# Mutating a minibinder against thiosulfate sulfurtransferase

Our target is a thiosulfate sulfurtransferase from Coriobacteriia, possibly one domain of it.

Target sequence: MKYEIVDAAYVLEHLGKMPIVDVRPKDMYLESRIPGAVSAPLLEAKEAPEDTTEFFLREVLDAGIDPTKDFIVYCYNGGLAREACDLLENAGNICQKCYEGSWIDWISDSSRPVEK

Starting minibinder: RSSRRVVLSPEEVRRYLRLIGLLLRQEARSGSTSSSSIRIVRRLLEGMAEIVRQGVASEEFREAVKSMF

Structure prediction before any mutation:
């Protein structure tokens, strides 16, 4: 893989400075999220009749994310985030940053901010 | 053994039923008949039935659902 793996310290340092994409189901995003995160759910994209990569990339673009510039991707426990980053790489993008620790890592430290 | 069952609000019921539905559809699309896939489907169906019949779920079950995403 050519994209970077990042940790919670990186995400915390870049809050408000770099876009953050939540690929969890929309319902989980709406319940709570990393501050400033936008929603581009991956599993819902897999249910679309179109090609999953094309649909997901459109979700990312529609959320206002320029995939040629740096942005952070996260999910609940890292699996969907890694898959989403792989899809973007297969489409020719390398600027996505995979937060593999994802939501469960983010909330493991209660001092970290959460948006509801 | 399992955590205390809690009555879910109507919004929580709708949320978890939608999440469970998404997981069940993804398992169906995979076509897997592995023992782990069957156990996942059984656990999801049992939890869904409890939510539908009684409007309750344990914290353990709710966390298990979220951990699939």
């Amino acid at each position: 893989m050519k994209y970077e793996i990042v940790d919670a310290a990186y995400v915390l340092e870049h809050l408000g400075k770099m876009p953050i994409v939540d690929v969890r189901p929309k319902d989980m995003y709406l319940e709570s999220r990393i501050p400033g995160a936008v929603s581009a759910p991956l599993l819902e994209a897999k249910e679309a009749p179109e090609d999953t990569t094309e649909f997901f990339l459109r979700e990312v673009l529609d959320a206002g994310i320029d995939p040629t510039k740096d942005f952070i991707v996260y999910c609940y426990n890292g699996g969907l985030a890694r898959e989403a980053c792989d899809l973007l790489e297969n489409a020719g993008n390398i600027c996505q940053k995979c937060y593999e620790g994802s939501w469960i890592d983010w909330i493991s430290d209660s001092s970290r901010p959460v948006e509801k | 053994r399992s955590s205390r069952r809690v009555v879910l609000s109507p919004e929580e019921v709708r949320r978890y039923l939608r999440l469970i539905g998404l997981l069940l559809r993804q398992e169906a699309r995979s076509g897997s008949t592995s023992s782990s896939s069957i156990r996942i489907v059984r656990r999801l169906l049992e939890g869904m039935a409890e939510i539908v019949r009684q409007g309750v779920a344990s914290e353990e079950f709710r966390e298990a659902v979220k951990s699939m995403f």

Every structure and effect here comes from comparing computed predictions, and nothing is measured.

## 1. R18→Y + R29→Q

We begin with two arginines on the binder's first helix. R18 forms a salt bridge with target D27, and R29 hydrogen-bonds to the backbone of target K46.

For this binder, R18→Y + R29→Q is predicted to hinder binding severely. The mutant has no reliable placement on the target. Losing the charge beside D27 may matter, as may shortening residue 29, but we cannot separate the two. We keep the starting design as our parent sequence, the best so far.

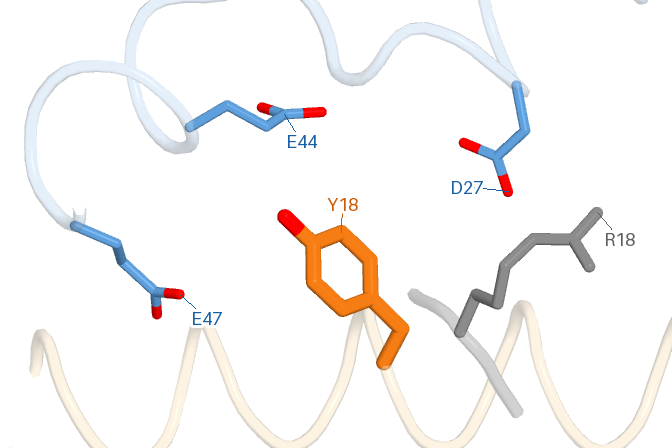
R18→Y near target D27, E44 and E47, with the old side chain gray, the new one orange and target residues blue. Dashes in these pictures mark polar contacts in a single prediction; the text counts only contacts that most of the models share.

## 2. L22→Q + R25→F + F69→Y

On helix 1, binder L22 rests against target P25 and L43, while R25 pairs with target E47. The binder's terminal F69 nestles among target P25, M28, L43 and L80, and makes a backbone-to-backbone hydrogen bond with target Y76.

Against the parent sequence, this trio sharply lowers predicted affinity, and the pose becomes uncertain. Plausibly, it suffers from adding polar groups to a greasy patch while also removing a salt bridge.

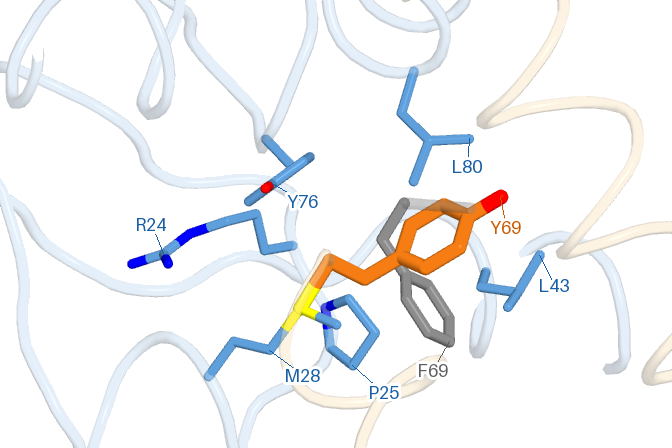
F69→Y among target R24, P25, M28, L43, Y76 and L80.

## 3. Q26→E + F69→I

Binder Q26, on helix 1, lies against target L43, which also lines the hydrophobic pocket around F69.

Q26→E + F69→I is likely a major setback. No dependable complex emerges. Isoleucine may not fill the space of a flat ring, and glutamate may be unwelcome beside a leucine on an already acidic surface.

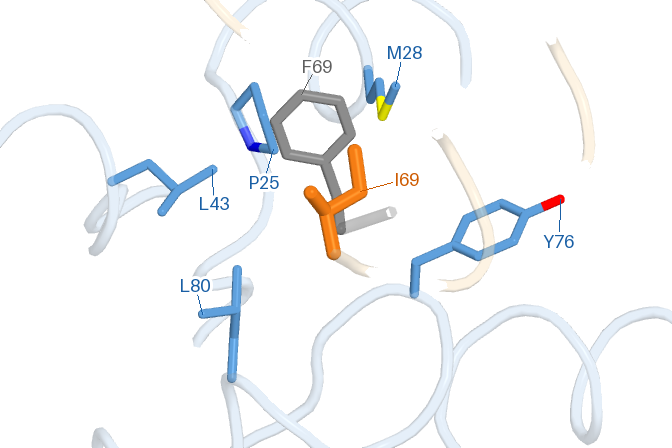
F69→I with target P25, M28, L43, Y76 and L80.

## 4. R15→S + F69→Y

Binder R15, on helix 1, leans on target D27 and forms a salt bridge with target E31. Its mutation comes with another try at tyrosine in the F69 pocket.

Here, the pair is predicted to hinder binding, and the binder's position is unresolved. Serine gives up arginine's reach and charge, while tyrosine's hydroxyl may lack a partner. Either could be responsible.

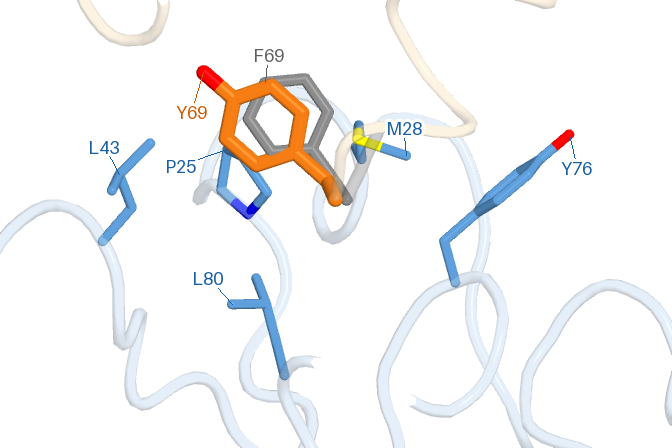
F69→Y beside target P25, M28, L43, Y76 and L80.

## 5. E46→A

Now we visit helix 2, where binder E46 makes no lasting contact with the target.

With the parent sequence as the baseline, E46→A raises predicted affinity. The alanine makes no lasting contact either, so the interface offers no explanation. Perhaps it stabilizes the helix, or removing a negative charge suits this acidic target. We carry A46 forward.

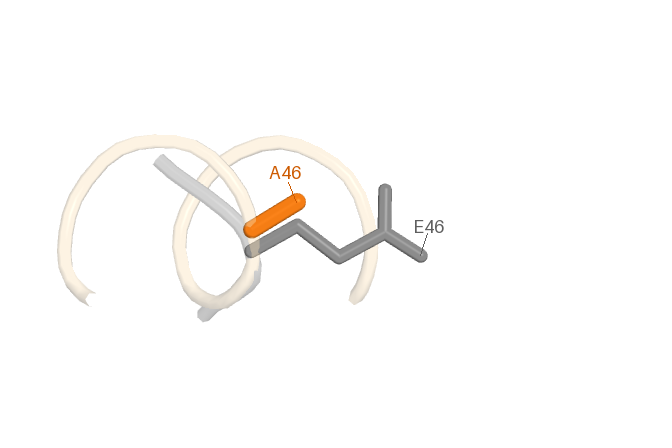
E46→A on the binder, with no target residue close enough to draw.

## 6. L22→I + Q26→V + E63→R

Binder L22 and Q26 both meet target L43, and L22 also covers target P25. Over on helix 3, binder E63 hydrogen-bonds to target Y76.

This combination is likely a large step backward, with no trustworthy pose to inspect. Isoleucine and valine branch close to the backbone and may fit this helix poorly. Arginine, meanwhile, cannot accept a hydrogen bond as glutamate does.

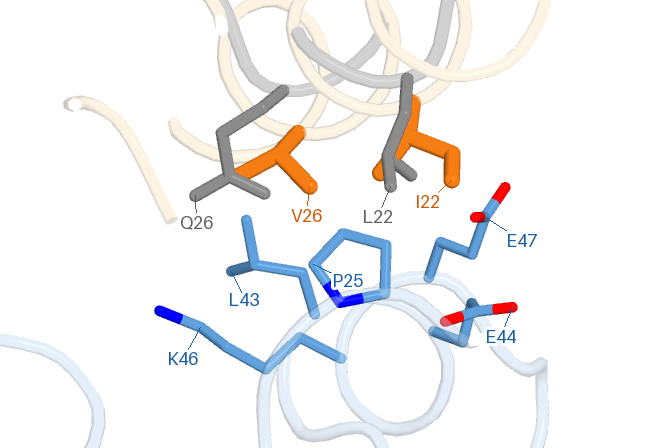
L22→I + Q26→V facing target P25, L43, E44, K46 and E47.

## 7. R15→N + S67→W + F69→L

In the current parent sequence, R15 lies against target D27. S67, on helix 3, touches target Y76 and makes a backbone hydrogen bond to target N77, while F69 fills its pocket.

For this binder, the three mutations are expected to hinder binding badly. The mutant finds no convincing orientation. Tryptophan may crowd the target's loop, leucine may underfill the pocket, and asparagine removes a positive charge near D27.

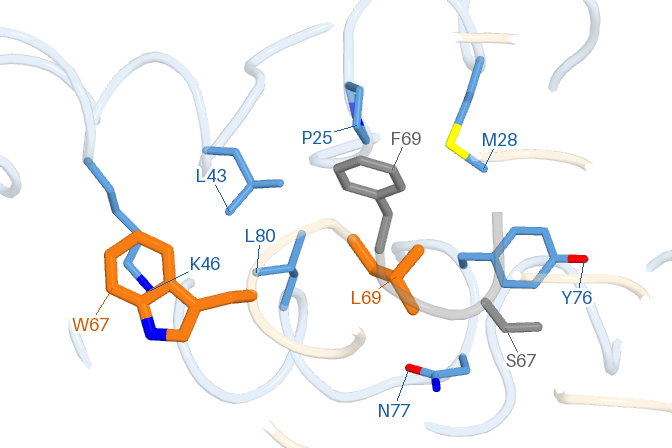
S67→W + F69→L near target P25, M28, L43, Y76, N77 and L80.

## 8. Q26→S + K66→Y

We return to binder Q26, against target L43, and add K66 on helix 3, which lies across target M28 and Y76.

Relative to the parent sequence, Q26→S + K66→Y greatly raises predicted affinity. Y66 keeps both neighbors, and also presses against target E31 and hydrogen-bonds to it. S26 only grazes L43, and binder R29 now settles against target K46.

Tyrosine seems well matched here, with a ring for the methionine and aromatic surface and a hydroxyl for the acid. Still, the smaller serine may share the credit. Both mutations join the parent sequence.

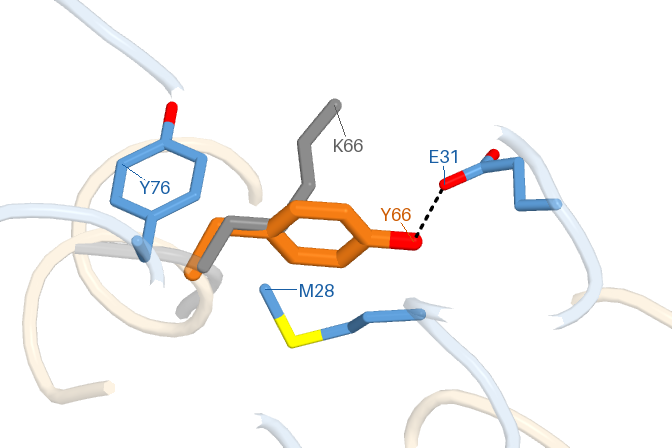
K66→Y with target M28, E31 and Y76.

## 9. V13→R + M68→Q

Neither binder V13, on helix 1, nor M68, on helix 3, has a steady target partner.

V13→R + M68→Q is likely a setback. The new side chains remain out of contact. Binder R62 gains a salt bridge with target E31, and E63 leans on target Y76, but R29 stops resting on target K46. These shifts don't clearly explain the result; the two hydrophobic residues may support the binder's own fold.

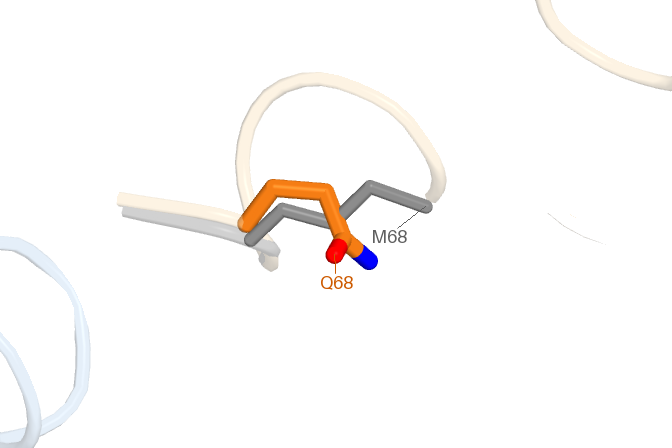
M68→Q, with no target residue near enough to show.

## 10. R18→V + F69→D

This mutant changes the binder's R18, which pairs with target D27, and F69, which sits in the hydrophobic pocket.

The prediction is that these mutations strongly hinder binding, leaving no credible docked structure. Valine cannot form a salt bridge, and burying aspartate among proline, methionine and leucines would probably be costly.

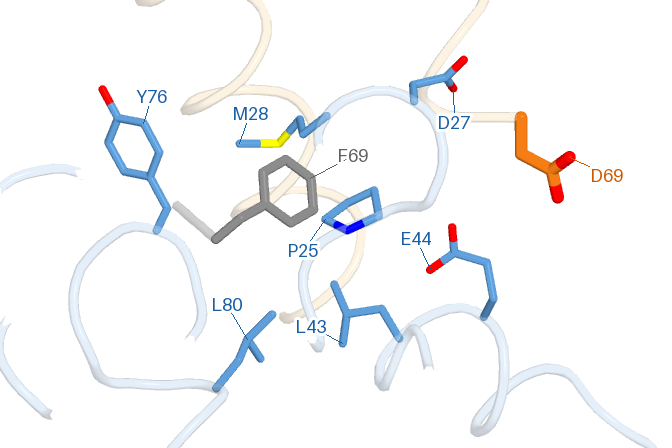
F69→D, with the mutant laid onto the parent sequence's pose, near target P25, D27, M28, L43, Y76 and L80.

## 11. Y16→E + L23→A + M68→Q

On helix 1, binder Y16 has no consistent target contact, and L23 just brushes target L43. M68 also stays off the target.

Compared with the parent sequence, this set lowers predicted affinity dramatically, and the pose is no longer well defined. So little direct contact is at stake that I suspect the binder's internal packing, perhaps through the polar replacements at 16 and 68.

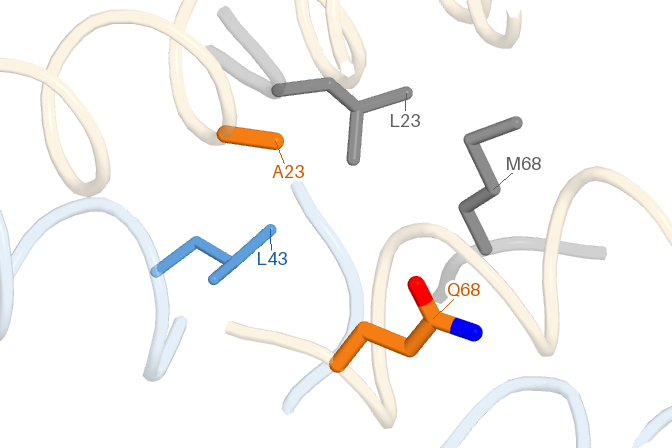
L23→A + M68→Q, shown with target L43.

## 12. V52→R + E59→P + M68→Q

Binder V52 is on helix 2, and E59 and M68 are on helix 3. None regularly touches the target.

Together, these mutations are likely a serious setback. R52 and P59 stay out of contact, and Q68 skims target L80. Binder R62 again pairs with target E31, and E63 rests on target Y76, so the contacts don't account for the loss. All three mutants containing M68→Q fare worse, which casts suspicion on it without isolating it.

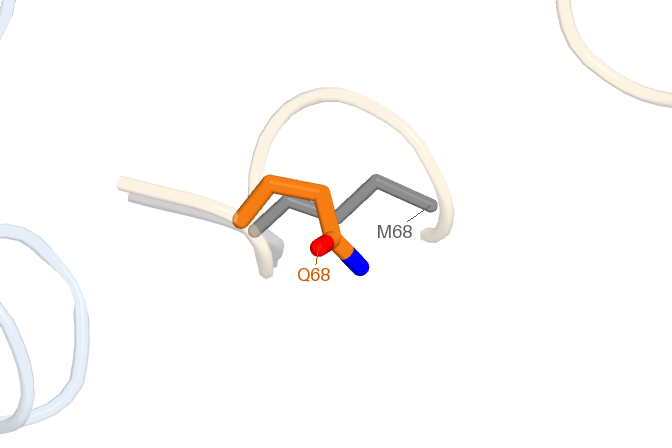
M68→Q, with no target residue within drawing range.

## 13. R15→H + L22→W

Back on helix 1, binder R15 touches target D27 and pairs with E31. Binder L22 now lies against target P25, L43 and E44.

For this binder, R15→H + L22→W is modelled to hinder binding heavily. We get no secure pose. Histidine is shorter than arginine and mostly uncharged, and tryptophan may be too large for the leucine's space.

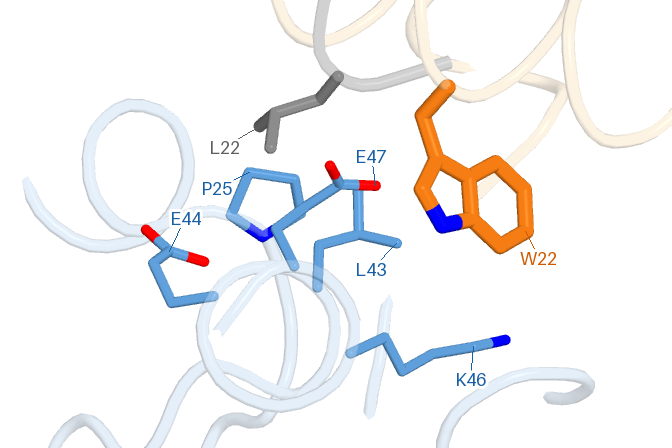
L22→W near target P25, L43, E44, K46 and E47.

## 14. R25→Y

Binder R25 runs alongside target E47 and forms a salt bridge with it.

Taking the parent sequence as our baseline, R25→Y steeply lowers predicted affinity, and the docking becomes unreliable. Because this mutation stands alone, we can assign the effect to position 25. An aromatic ring apparently cannot replace the flexible, charged arginine, which also fits the earlier mutant containing R25→F.

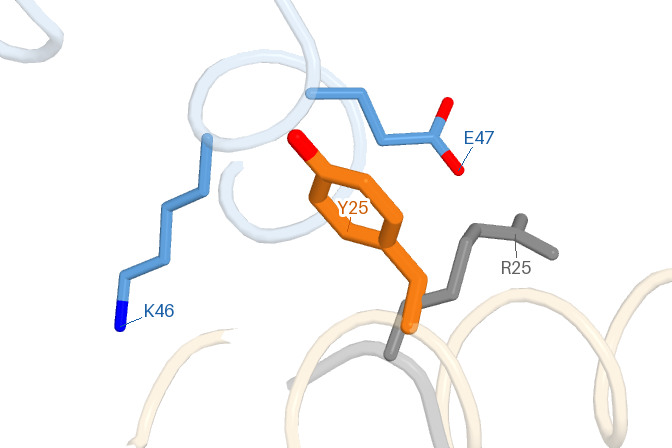
R25→Y beside target K46 and E47.

## 15. R14→G + S58→T + E59→P

Binder R14 lies on helix 1, S58 in a loop, and E59 at the start of helix 3. None has a stable target contact.

This trio is likely an improvement. The replacements also stay clear of the target, so contacts give us no reason. Proline can suit the start of a helix, but E59→P also appears in mutant 12, so it guarantees nothing. We carry all three forward.

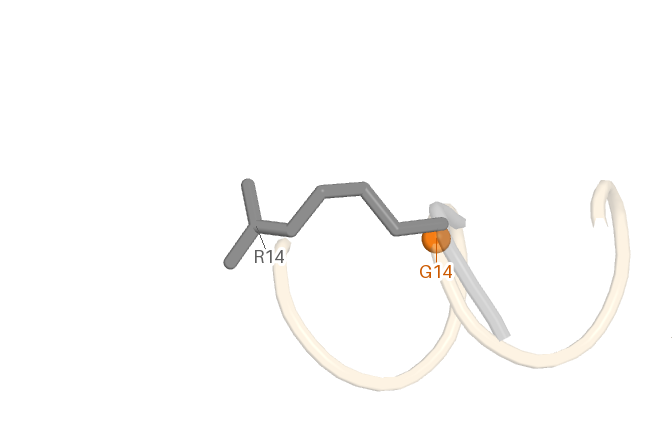
R14→G, with no target residue close enough to appear.

## 16. L23→Y + Y66→V + F69→S

Binder L23 lightly touches target L43. Y66 covers target M28, E31 and Y76 and hydrogen-bonds to E31, while F69 occupies the neighboring pocket.

In the prediction, these mutations hinder binding severely, and no clear arrangement survives. The likeliest cause is removing both rings that meet target M28, although extra bulk at 23 could contribute.

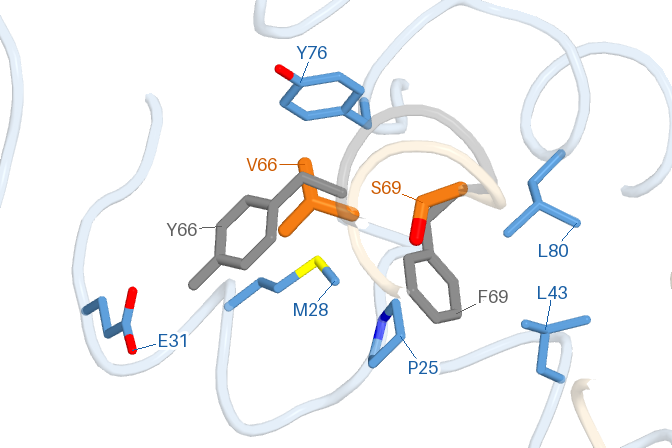
Y66→V + F69→S with target P25, M28, E31, L43, Y76 and L80.

## 17. L23→A + S32→D + E60→A

Again we change binder L23, which grazes target L43. Binder S32, in a loop, and E60, on helix 3, have no steady target partners.

Against the parent sequence, this combination raises predicted affinity. None of the new residues holds a target contact, but binder L19 gains contact with target D27, S26 settles onto target L43, and R62 pairs with target E31.

A small repositioning may be responsible, though the R62 bridge also appears in poorer mutants. Since L23→A is tolerated here, its companions look more suspect in mutant 11. All three mutations are kept.

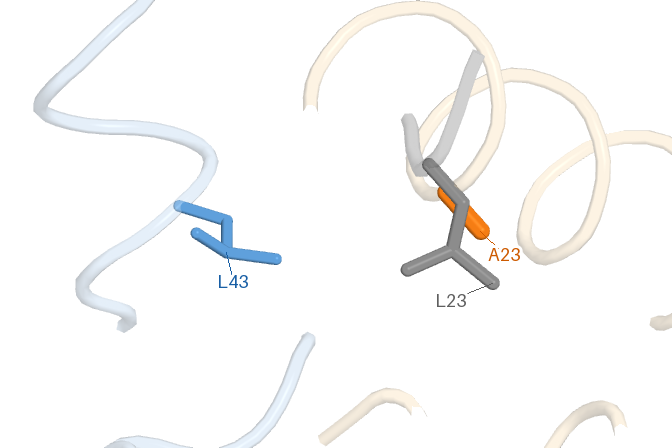
L23→A next to target L43.

## 18. L19→Y

Binder L19, on helix 1, is tucked against target P25, D27 and M28.

L19→Y is likely a large setback. The mutant cannot be placed with any certainty. This single change suggests a snug site with little room for a larger ring and its hydroxyl, so we keep leucine.

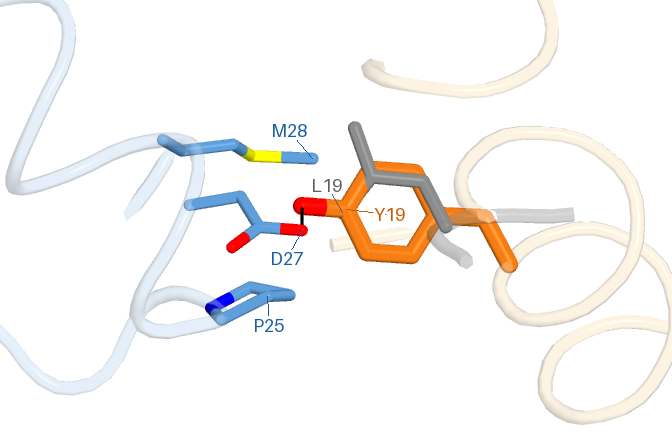
L19→Y against target P25, D27 and M28.

## What this target wants

Our best design is mutant 17, which combines R14→G, L23→A, Q26→S, S32→D, E46→A, S58→T, E59→P, E60→A and K66→Y. Its interface is confidently modelled, and it is predicted to bind far better than the starting design.

Final sequence: RSSRRVVLSPEEVGRYLRLIGLALRSEARSGDTSSSSIRIVRRLLAGMAEIVRQGVATPAFREAVYSMF

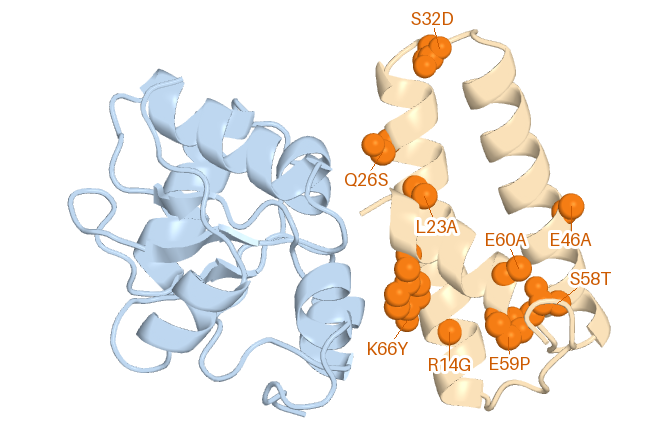
The final complex, with the target pale blue, the binder pale orange and side chains that differ from the start as orange spheres.

The predictions favor a hydrophobic center, with binder L19, L22 and F69 covering the patch formed by target P25, M28, L43 and L80. Keep leucine at 19 and 22, and phenylalanine at 69. Every mutant changing 22 or 69 fares worse, though always with other mutations present.

Beside that center, they favor tyrosine at binder 66, spanning target M28, E31 and Y76, together with a small serine at 26 against target L43. The binder's E63 side chain and the backbones of S67 and F69 hold the target's Y76–N77 loop.

Around the edge, they favor arginines facing the target's acids: binder R15 and R62 for E31, R18 for D27, and R25 and R29 for E47.

They argue against tyrosine at binder 19 or 25, the two losses traced to single mutations. More tentatively, avoid removing the interface arginines, putting polar groups into the hydrophobic center, or making binder V13, Y16, V52 and M68 polar, since these may support the fold even without touching the target.